# Designing a minibinder for a DUF35 protein

The target is a DUF35 domain-containing protein from Thermoproteaceae.

Target sequence: MRRVKYFPEVMEIEAYVYTAGPVGTKWLEALESGRLTAAYCPKCGRLYMPPKMYCPHDFQEVTELREVAPLGVVETYTVIHRDFYGEPLKEPRVLAFIKFPGVEGGLIHYVKTDRPRVGMKVRPRWRADRRGLVTDIEYFEEA

Starting binder: GDFLIVPLEDYSPDALKAFIRDNFGWHFGGEFRITIRRLSDDVYFVLVRDVETGDEITMLVRLVRHHHH

Computed backbone of the complex, before any changes:
């Protein structure tokens, strides 16, 4: 393979089908009901979002969920001005990694704000027509 | 613009794809595709596309190393 230094590296295209599993299915059903939850390890008490079938700390099977207060904190973000192909977006979009206090992991999702910043507190704005996906949250907004 | 900061132990495209798969598999109801352009040693342009609907999410990602204190 030959490369010229001034071109971006070769793109990789991969296709995936995601299988939620039993605890993941319960987690998606909670989203469909407008509720945030996290998988709970009964041995160490750690909470995981998105859910994990096994606790990575204890290797114990995880089958239970606990409710998570719908108040997140922006850990990191990007402001997207153009699509992947370089065409300008009608308006910039904010994509953020949102963490929840006491929860391992978090969610990556859109934040509707003209003032994005690390440490910003956010709350979900739920769609009415929910399908059991993270996109049942239309966007997060400043709390 | 600003970058999404992704703390990975290495800067490989495979590690980034696994991170994206694990974090966006919950957003789509079916098959999705990840396309990655490496822009520098630690900066990537990422596209995630829902195969069925054609909906797309794009992001600029900067990788950083994990640090323990």
């Amino acid at each position: 393979m030959r490369r010229v230094k001034y071109f971006p590296e070769v793109m990789e295209i991969e296709a995936y089908v995601y299988t939620a599993g039993p605890v993941g299915t319960k987690w998606l059903e909670a989203l469909e009901s407008g509720r945030l939850t996290a998988a709970y390890c009964p041995k160490c008490g750690r909470l995981y979002m998105p859910p994990k079938m096994y606790c990575p700390h204890d290797f114990q099977e995880v089958t239970e969920l606990r409710e998570v207060a719908p108040l997140g904190v922006v850990e990191t973000y990007t402001v997207i001005h153009r699509d992947f192909y370089g065409e300008p977006l009608k308006e910039p979009r904010v994509l953020a990694f949102i963490k929840f206090p006491g929860v391992e992991g978090g969610l990556i999702h859109y934040v509707k704000t003209d003032r994005p910043r690390v440490g910003m507190k956010v709350r979900p704005r739920w769609r009415a027509d929910r399908r059991g996906l993270v996109t049942d949250i239309e966007y997060f907004e400043e709390a | 613009g600003d970058f999404l900061i992704v703390p990975l132990e290495d800067y490989s495209p495979d590690a980034l794809k696994a991170f994206i798969r694990d974090n966006f598999g919950w957003h789509f109801g079916g098959e999705f595709r990840i396309t990655i352009r490496r822009l520098s040693d630690d900066v990537y342009f990422v596209l995630v596309r829902d195969v069925e609907t054609g909906d797309e999410i794009t992001m600029l990602v900067r990788l950083v190393r994990h640090h323990h204190h």

All structures and binding outcomes here are computed, and none has been tested experimentally.

## The binder's strands and adjoining loops

In the starting binder, our first reference, Ile36 pairs its backbone with target Glu12. Phe28 grazes target Leu133, Arg38 target Pro8 and Glu9, and Val46 target Phe84. Does Phe28→Leu + Ile36→Val + Arg38→Glu + Val46→Ala make a worse binder?

Prediction: Yes, far worse. The model finds no reliable placement, so contacts cannot identify the culprit.

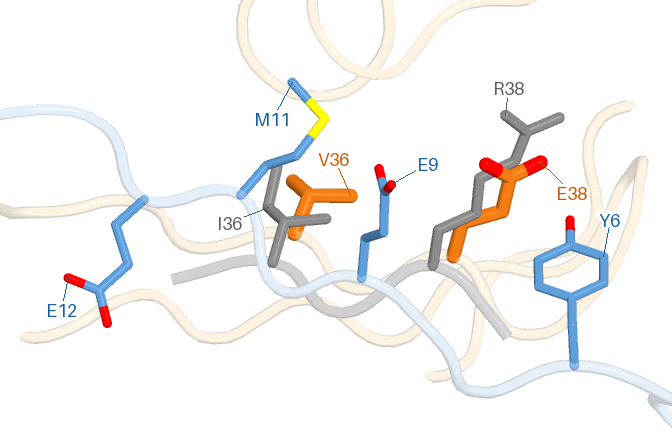
Ile36→Val and Arg38→Glu near target Tyr6, Glu9, Met11 and Glu12, with old side chains gray, new ones orange and target residues blue. These views use one predicted model apiece and draw its polar contacts as dashes; some don't hold up in repeat predictions, and the text doesn't count them.

Binder Phe3 and Leu60 brush the target strand around Thr78, while Leu47 rests on target Phe84. Is Phe3→Tyr + Leu47→Met + Leu60→Tyr an improvement?

Prediction: Yes, and it becomes the reference. The edited positions keep similar contacts, but binder Leu4 gains target Phe97 and binder Phe45 gains target Asp83. The benefit may be indirect.

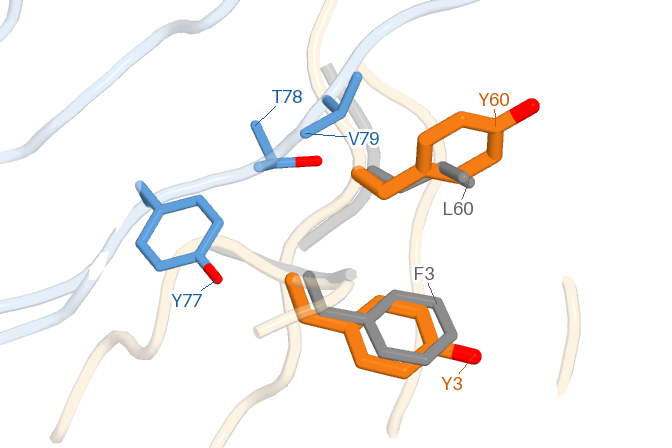
Phe3→Tyr and Leu60→Tyr beside target Tyr77, Thr78 and Val79.

Binder Thr58 lies against target Phe84. Does Thr58→Leu make a better or a worse binder?

Prediction: A better one, which is carried forward. Leucine reaches target Ile80 and Asp83 as well as Phe84, and binder Tyr3 gains a backbone hydrogen bond with target Tyr77. The larger, nonpolar side chain probably covers this partly hydrophobic patch more fully.

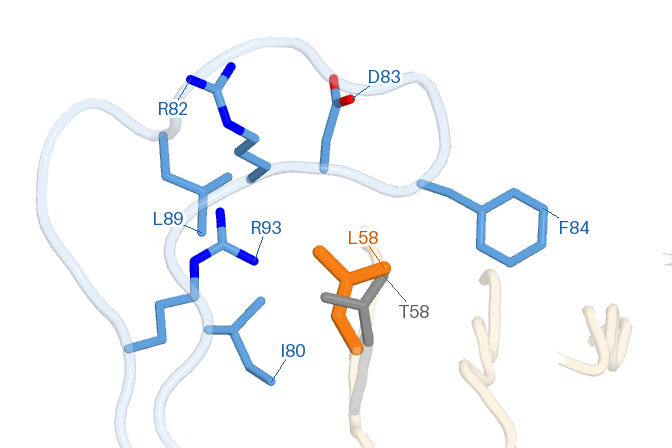
Thr58→Leu near target Ile80, Asp83 and Phe84.

## The first strand and its surroundings

Binder Leu4 nestles among target Tyr77, Thr78, Leu95 and Ala96, and Met47 touches target Phe84. What happens with Leu4→Ala + Met47→Leu?

Prediction: Binding gets much weaker. Leu47 retains its contact, but Ala4 only skims target Tyr77 and Thr78. Alanine is probably too short for this site, though neither edit is tried alone.

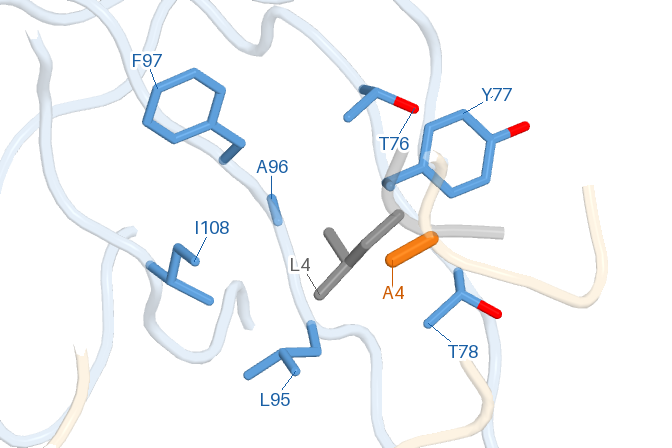
Leu4→Ala among target Tyr77, Thr78, Leu95 and Ala96.

With binder Leu4 in that same site and Phe19 against target Ile108, how does Leu4→Met + Phe19→Met compare with the reference?

Prediction: It falls far short. Met4 makes broad contact, but Met19 nearly leaves target Ile108, and binder Tyr3 loses its backbone bond. Flexible methionines may hold this region less firmly.

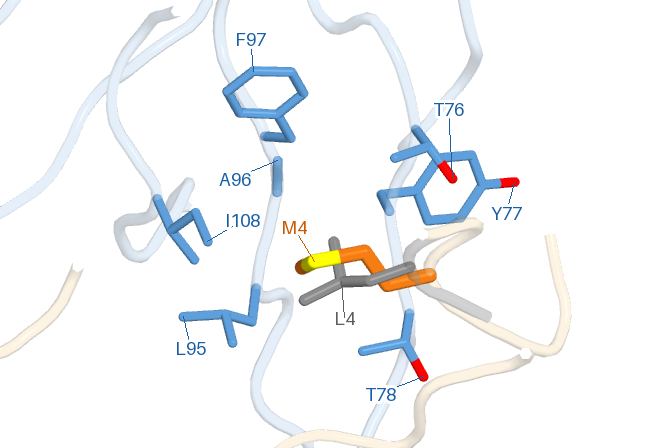
Leu4→Met among target Thr76, Thr78, Leu95 and Ile108.

Binder Gly29 grazes target Leu133, Phe45 covers target Ile80, Asp83 and Phe84, and Glu56 hydrogen-bonds through its backbone to target Arg93 and Tyr110. Is Gly29→Ser + Phe45→Met + Glu56→Phe a good idea?

Prediction: A bad idea; binding drops. Ser29 settles against target Leu133, but Met45 keeps only target Phe84, and position 56 loses its hydrogen bonds. Either loss could matter.

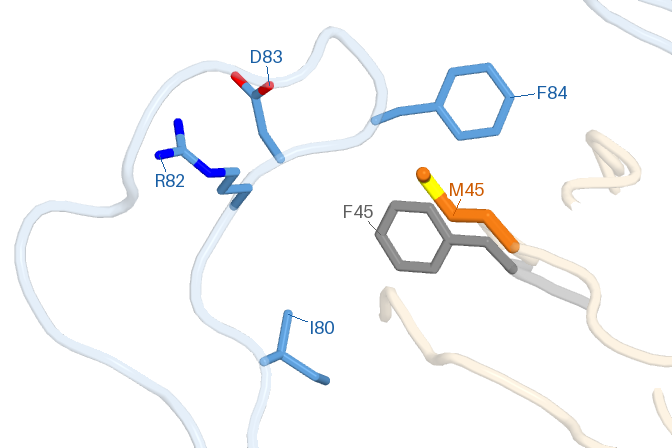
Phe45→Met beside target Ile80, Asp83 and Phe84.

Binder Lys17 forms a salt bridge with target Glu14, Tyr60 touches target Ile80, and Leu4 occupies its site by target Leu95. Does Leu4→Ile + Lys17→Ile + Tyr60→Glu bind worse?

Prediction: Yes. Ile4 contacts target Thr78, Leu95 and Ile108, while Ile17 trades the salt bridge for packing on target Met11 and Ile13. Glu60 puts a charge against hydrophobic target Ile80, one plausible cost.

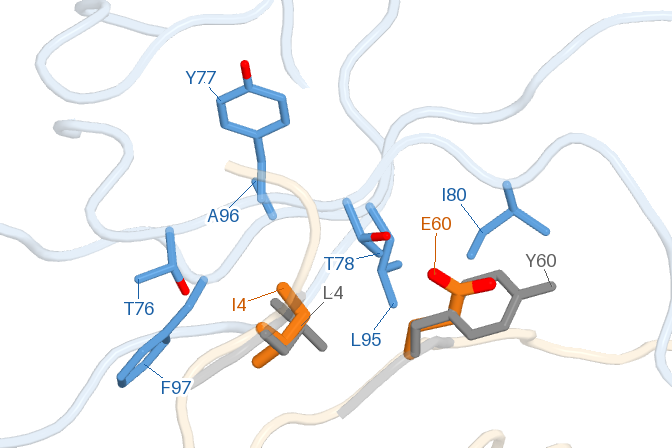
Leu4→Ile and Tyr60→Glu near target Thr78, Ile80 and Leu95.

## Across the binder's sheet

Binder Ile57 leans on target Leu95. Is Ile57→Val an improvement?

Prediction: No, binding is neither better nor worse, so the reference stays. Valine keeps the contact, suggesting that isoleucine's extra carbon adds little.

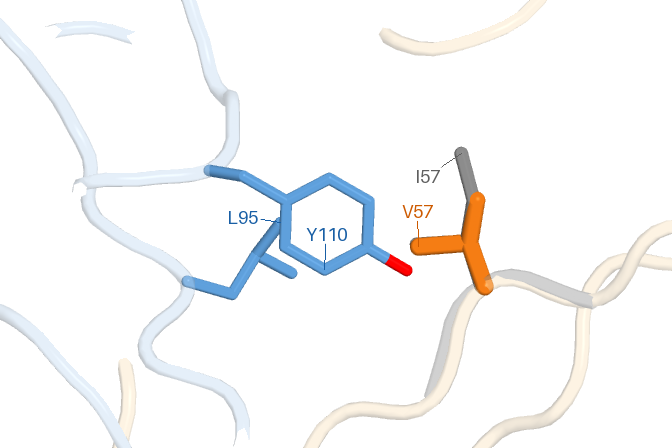
Ile57→Val beside target Leu95 and Tyr110.

Binder Phe32 packs and pairs backbones with target Tyr16, Arg37 hydrogen-bonds to the backbone of target Phe84, and Leu4 adjoins target Tyr77. Does Leu4→Met + Phe32→Leu + Arg37→Asp make a better or a worse binder?

Prediction: A worse one. Leu32 keeps only the backbone pairing, and Asp37 loses the hydrogen bond, perhaps because aspartate is short and a poor donor. As before, Met4 accompanies the loss of binder Tyr3's backbone bond.

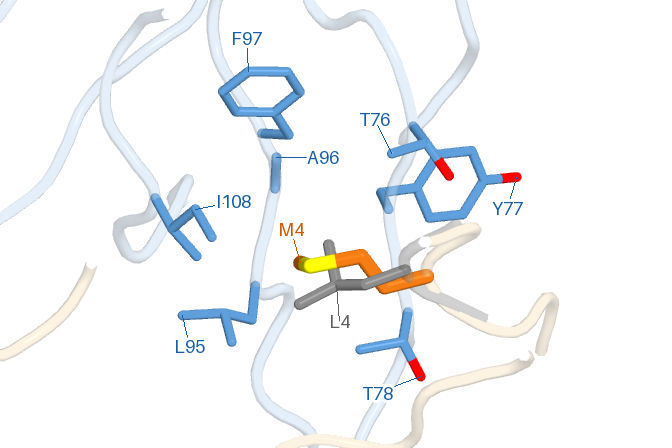
Leu4→Met among target Thr78, Leu95, Ala96 and Ile108.

Binder Arg21 and Phe32 both touch target Tyr16, and Arg33 lies along target Ile13, Glu14 and Ala15. What happens with Arg21→Tyr + Phe32→Tyr + Arg33→His?

Prediction: Binding is roughly unchanged, and the edits are dropped. Tyr32 preserves the aromatic contact, Tyr21 adds target Tyr18, and His33 loses target Glu14. Gains and losses may cancel.

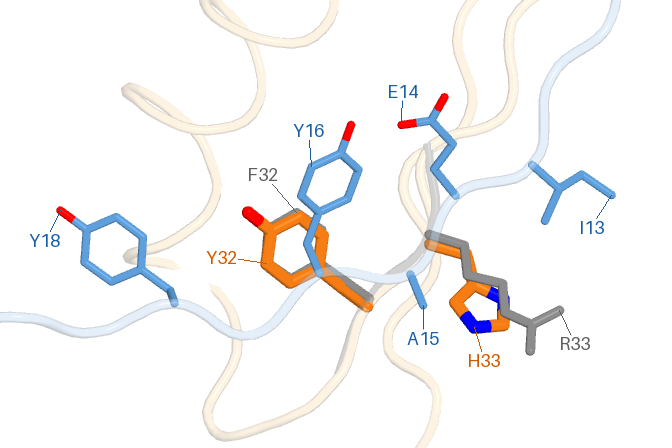
Phe32→Tyr and Arg33→His along target Ile13, Glu14, Ala15 and Tyr16.

Binder Leu39 has no lasting target contact, Met47 meets target Phe84, and Glu56 makes backbone bonds to target Arg93 and Tyr110. How does Leu39→Ala + Met47→Gln + Glu56→Met compare with the reference?

Prediction: It falls well short. Met56 loses those bonds, and Gln47 sets a polar amide against the target's Phe84 ring. Ala39 might also weaken the binder's own fold.

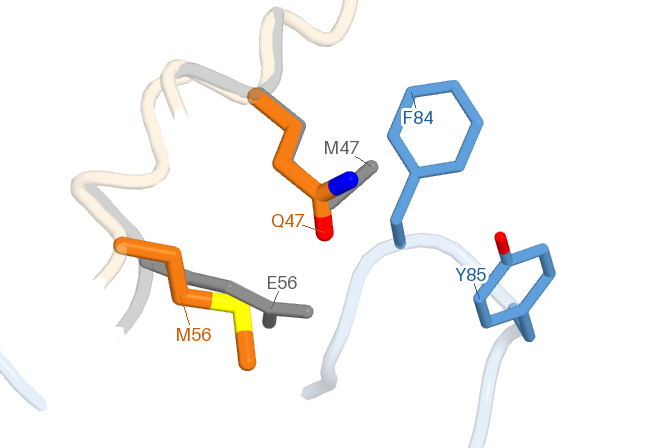
Glu56→Met and Met47→Gln, shown with target Phe84 and Tyr85.

## The helix, loops and sheet edges

In the binder's helix, Asn23 touches target Ile108 and Gly25 brushes target Tyr18. Is Asn23→Gln + Gly25→Gln a good idea?

Prediction: A good idea; affinity rises, and this becomes the reference. Gln23 hydrogen-bonds to the backbone of target Gly106 and Ile108 and adds contact with Leu107, while Gln25 rests on target Tyr18. Glutamine's reach probably helps, as may its greater liking for helices.

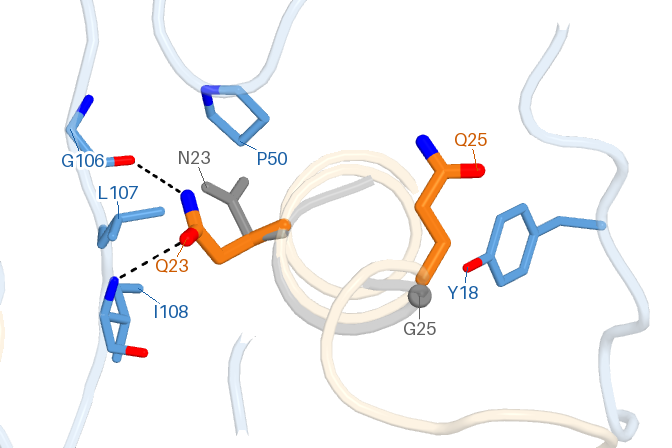
Asn23→Gln and Gly25→Gln near target Tyr18, Gly106, Leu107 and Ile108.

Binder Asp2 and Ile5 make backbone hydrogen bonds to target Thr78 and Thr76, respectively, while Pro7 has no stable contact. Does Asp2→Pro + Ile5→Val + Pro7→Lys bind worse?

Prediction: No, it binds better and replaces the reference. Both bonds survive, Lys7 stays clear of the target, and Pro2 adds packing on target Tyr77. Proline may also stiffen this end of the chain.

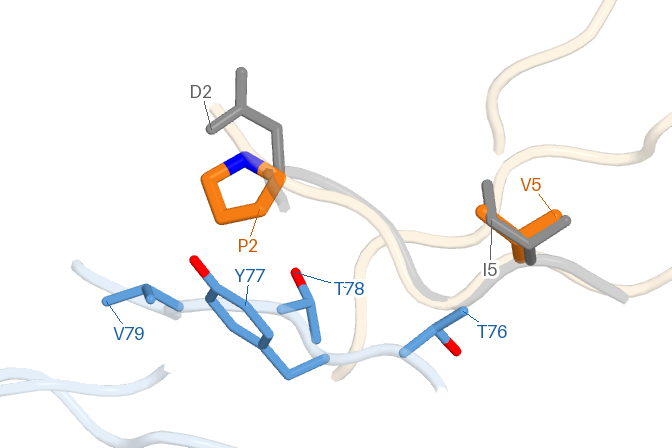
Asp2→Pro and Ile5→Val along target Thr76, Tyr77 and Thr78.

Binder Phe24 contacts target Ile108, Arg33 contacts target Glu14, and Gly30 has no regular partner. Is Phe24→Ile + Gly30→Val + Arg33→Tyr an improvement?

Prediction: No, binding stays comparable and the reference stands. Ile24 still meets target Ile108, while Val30 and Tyr33 only graze target Tyr18 and Tyr6, respectively. Position 24 apparently needs no ring.

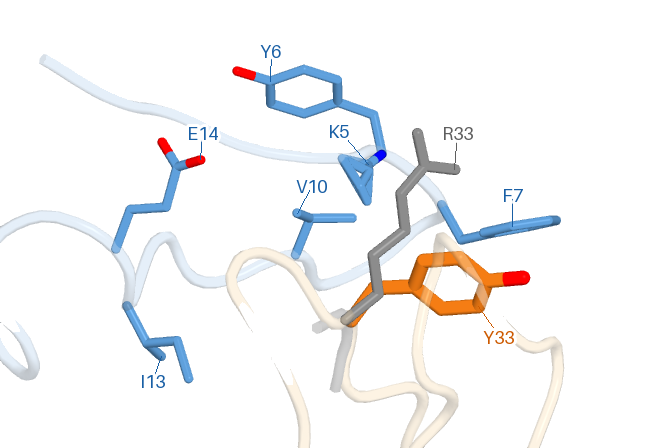
Arg33→Tyr near target Tyr6, Ile13 and Glu14.

Binder His27 touches target Val134 and Thr135 and hydrogen-bonds to target Ile108 and Thr135. Leu4 sits by target Leu95, Gly29 grazes target Leu133, and Ile36 pairs backbones with target Met11. Does Leu4→Ile + His27→Trp + Gly29→Pro + Ile36→Leu make a better or a worse binder?

Prediction: A better one, and the new reference. Binder Trp27 gives up the hydrogen bonds but spreads over target His109, Tyr110, Val134 and Thr135, plausibly burying more surface. Ile4 swaps target Phe97 for Ile108, and Pro29 and Leu36 keep their predecessors' contacts. Ile4 also appeared in a weaker design, so its own effect is unresolved.

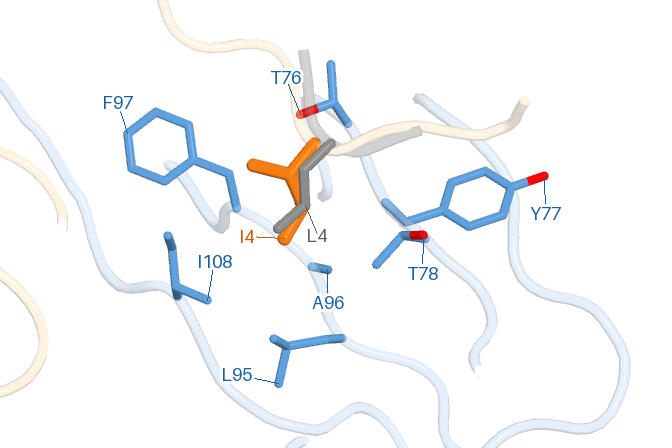
Leu4→Ile among target Tyr77, Leu95, Phe97 and Ile108.

Binder Tyr3 pairs backbones with target Tyr77, Val5 packs and hydrogen-bonds with target Thr76, and Gln25 rests on target Tyr18. What happens with Tyr3→Ile + Val5→Ser + Gln25→Phe?

Prediction: Binding gets weaker, so the reference stays. The backbone bonds persist and Phe25 extends to target Thr19 and Ala20, but Ser5 no longer packs on target Thr76. Small, polar serine may support this strand poorly.

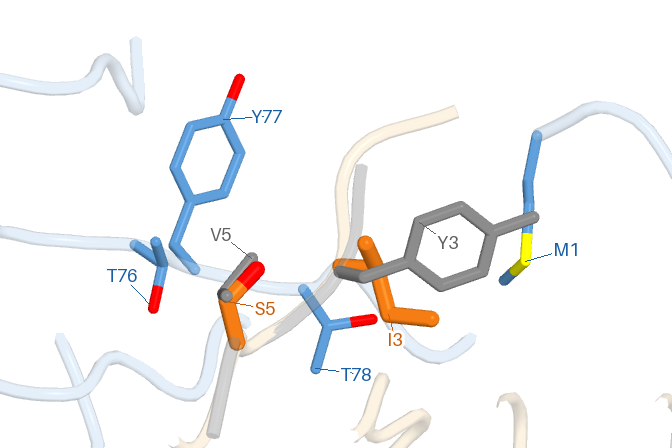
Tyr3→Ile and Val5→Ser beside target Thr76, Tyr77 and Thr78.

## What this target wants

The best design is the reference that introduced binder Trp27. It has a confidently modelled interface and is predicted to bind far better than the starting binder.

Final binder: GPYIVVKLEDYSPDALKAFIRDQFQWWFPGEFRITLRRLSDDVYFVMVRDVETGDEILMYVRLVRHHHH

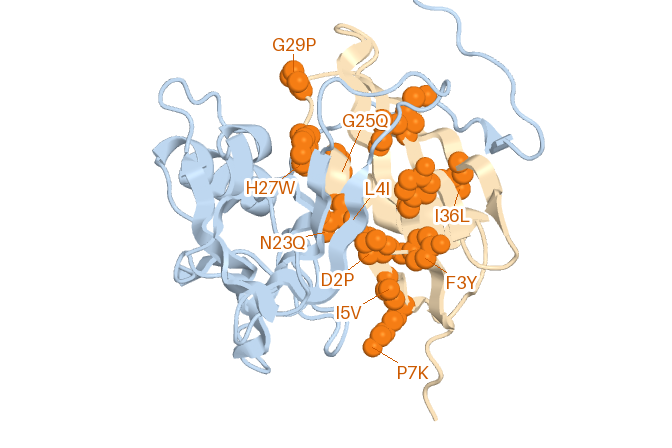
The whole final complex, with the target pale blue, the binder pale orange and side chains that differ from the start as orange spheres.

The predictions favor backbone bonding along two target stretches: binder residues 2 to 5 with target Thr76 to Thr78, and binder residues 32 to 38 with target Glu9 to Tyr16. They favor leucine or isoleucine at binder position 4, a branched hydrophobe at 5 and an aromatic ring at 32.

Around target Ile80 and Phe84, they favor binder Phe45, Met47, Leu58 and Tyr60, with Arg37 bonding to the target backbone. Only Leu58's benefit is isolated. Near target Ile108, they favor nonpolar binder residues 19 and 24 and a long amide at 23. Binder Trp26, never edited, lies among target Tyr18, Trp27, Leu28, Pro50 and Pro51, while binder Trp27 covers target His109 and Tyr110.

The predictions argue against alanine or methionine at binder position 4, serine at 5, methionine at 19 or 45, glutamine at 47, acids at 37 or 60, and hydrophobic replacements for Glu56. Each was tried alongside other edits, so these cautions remain inferences.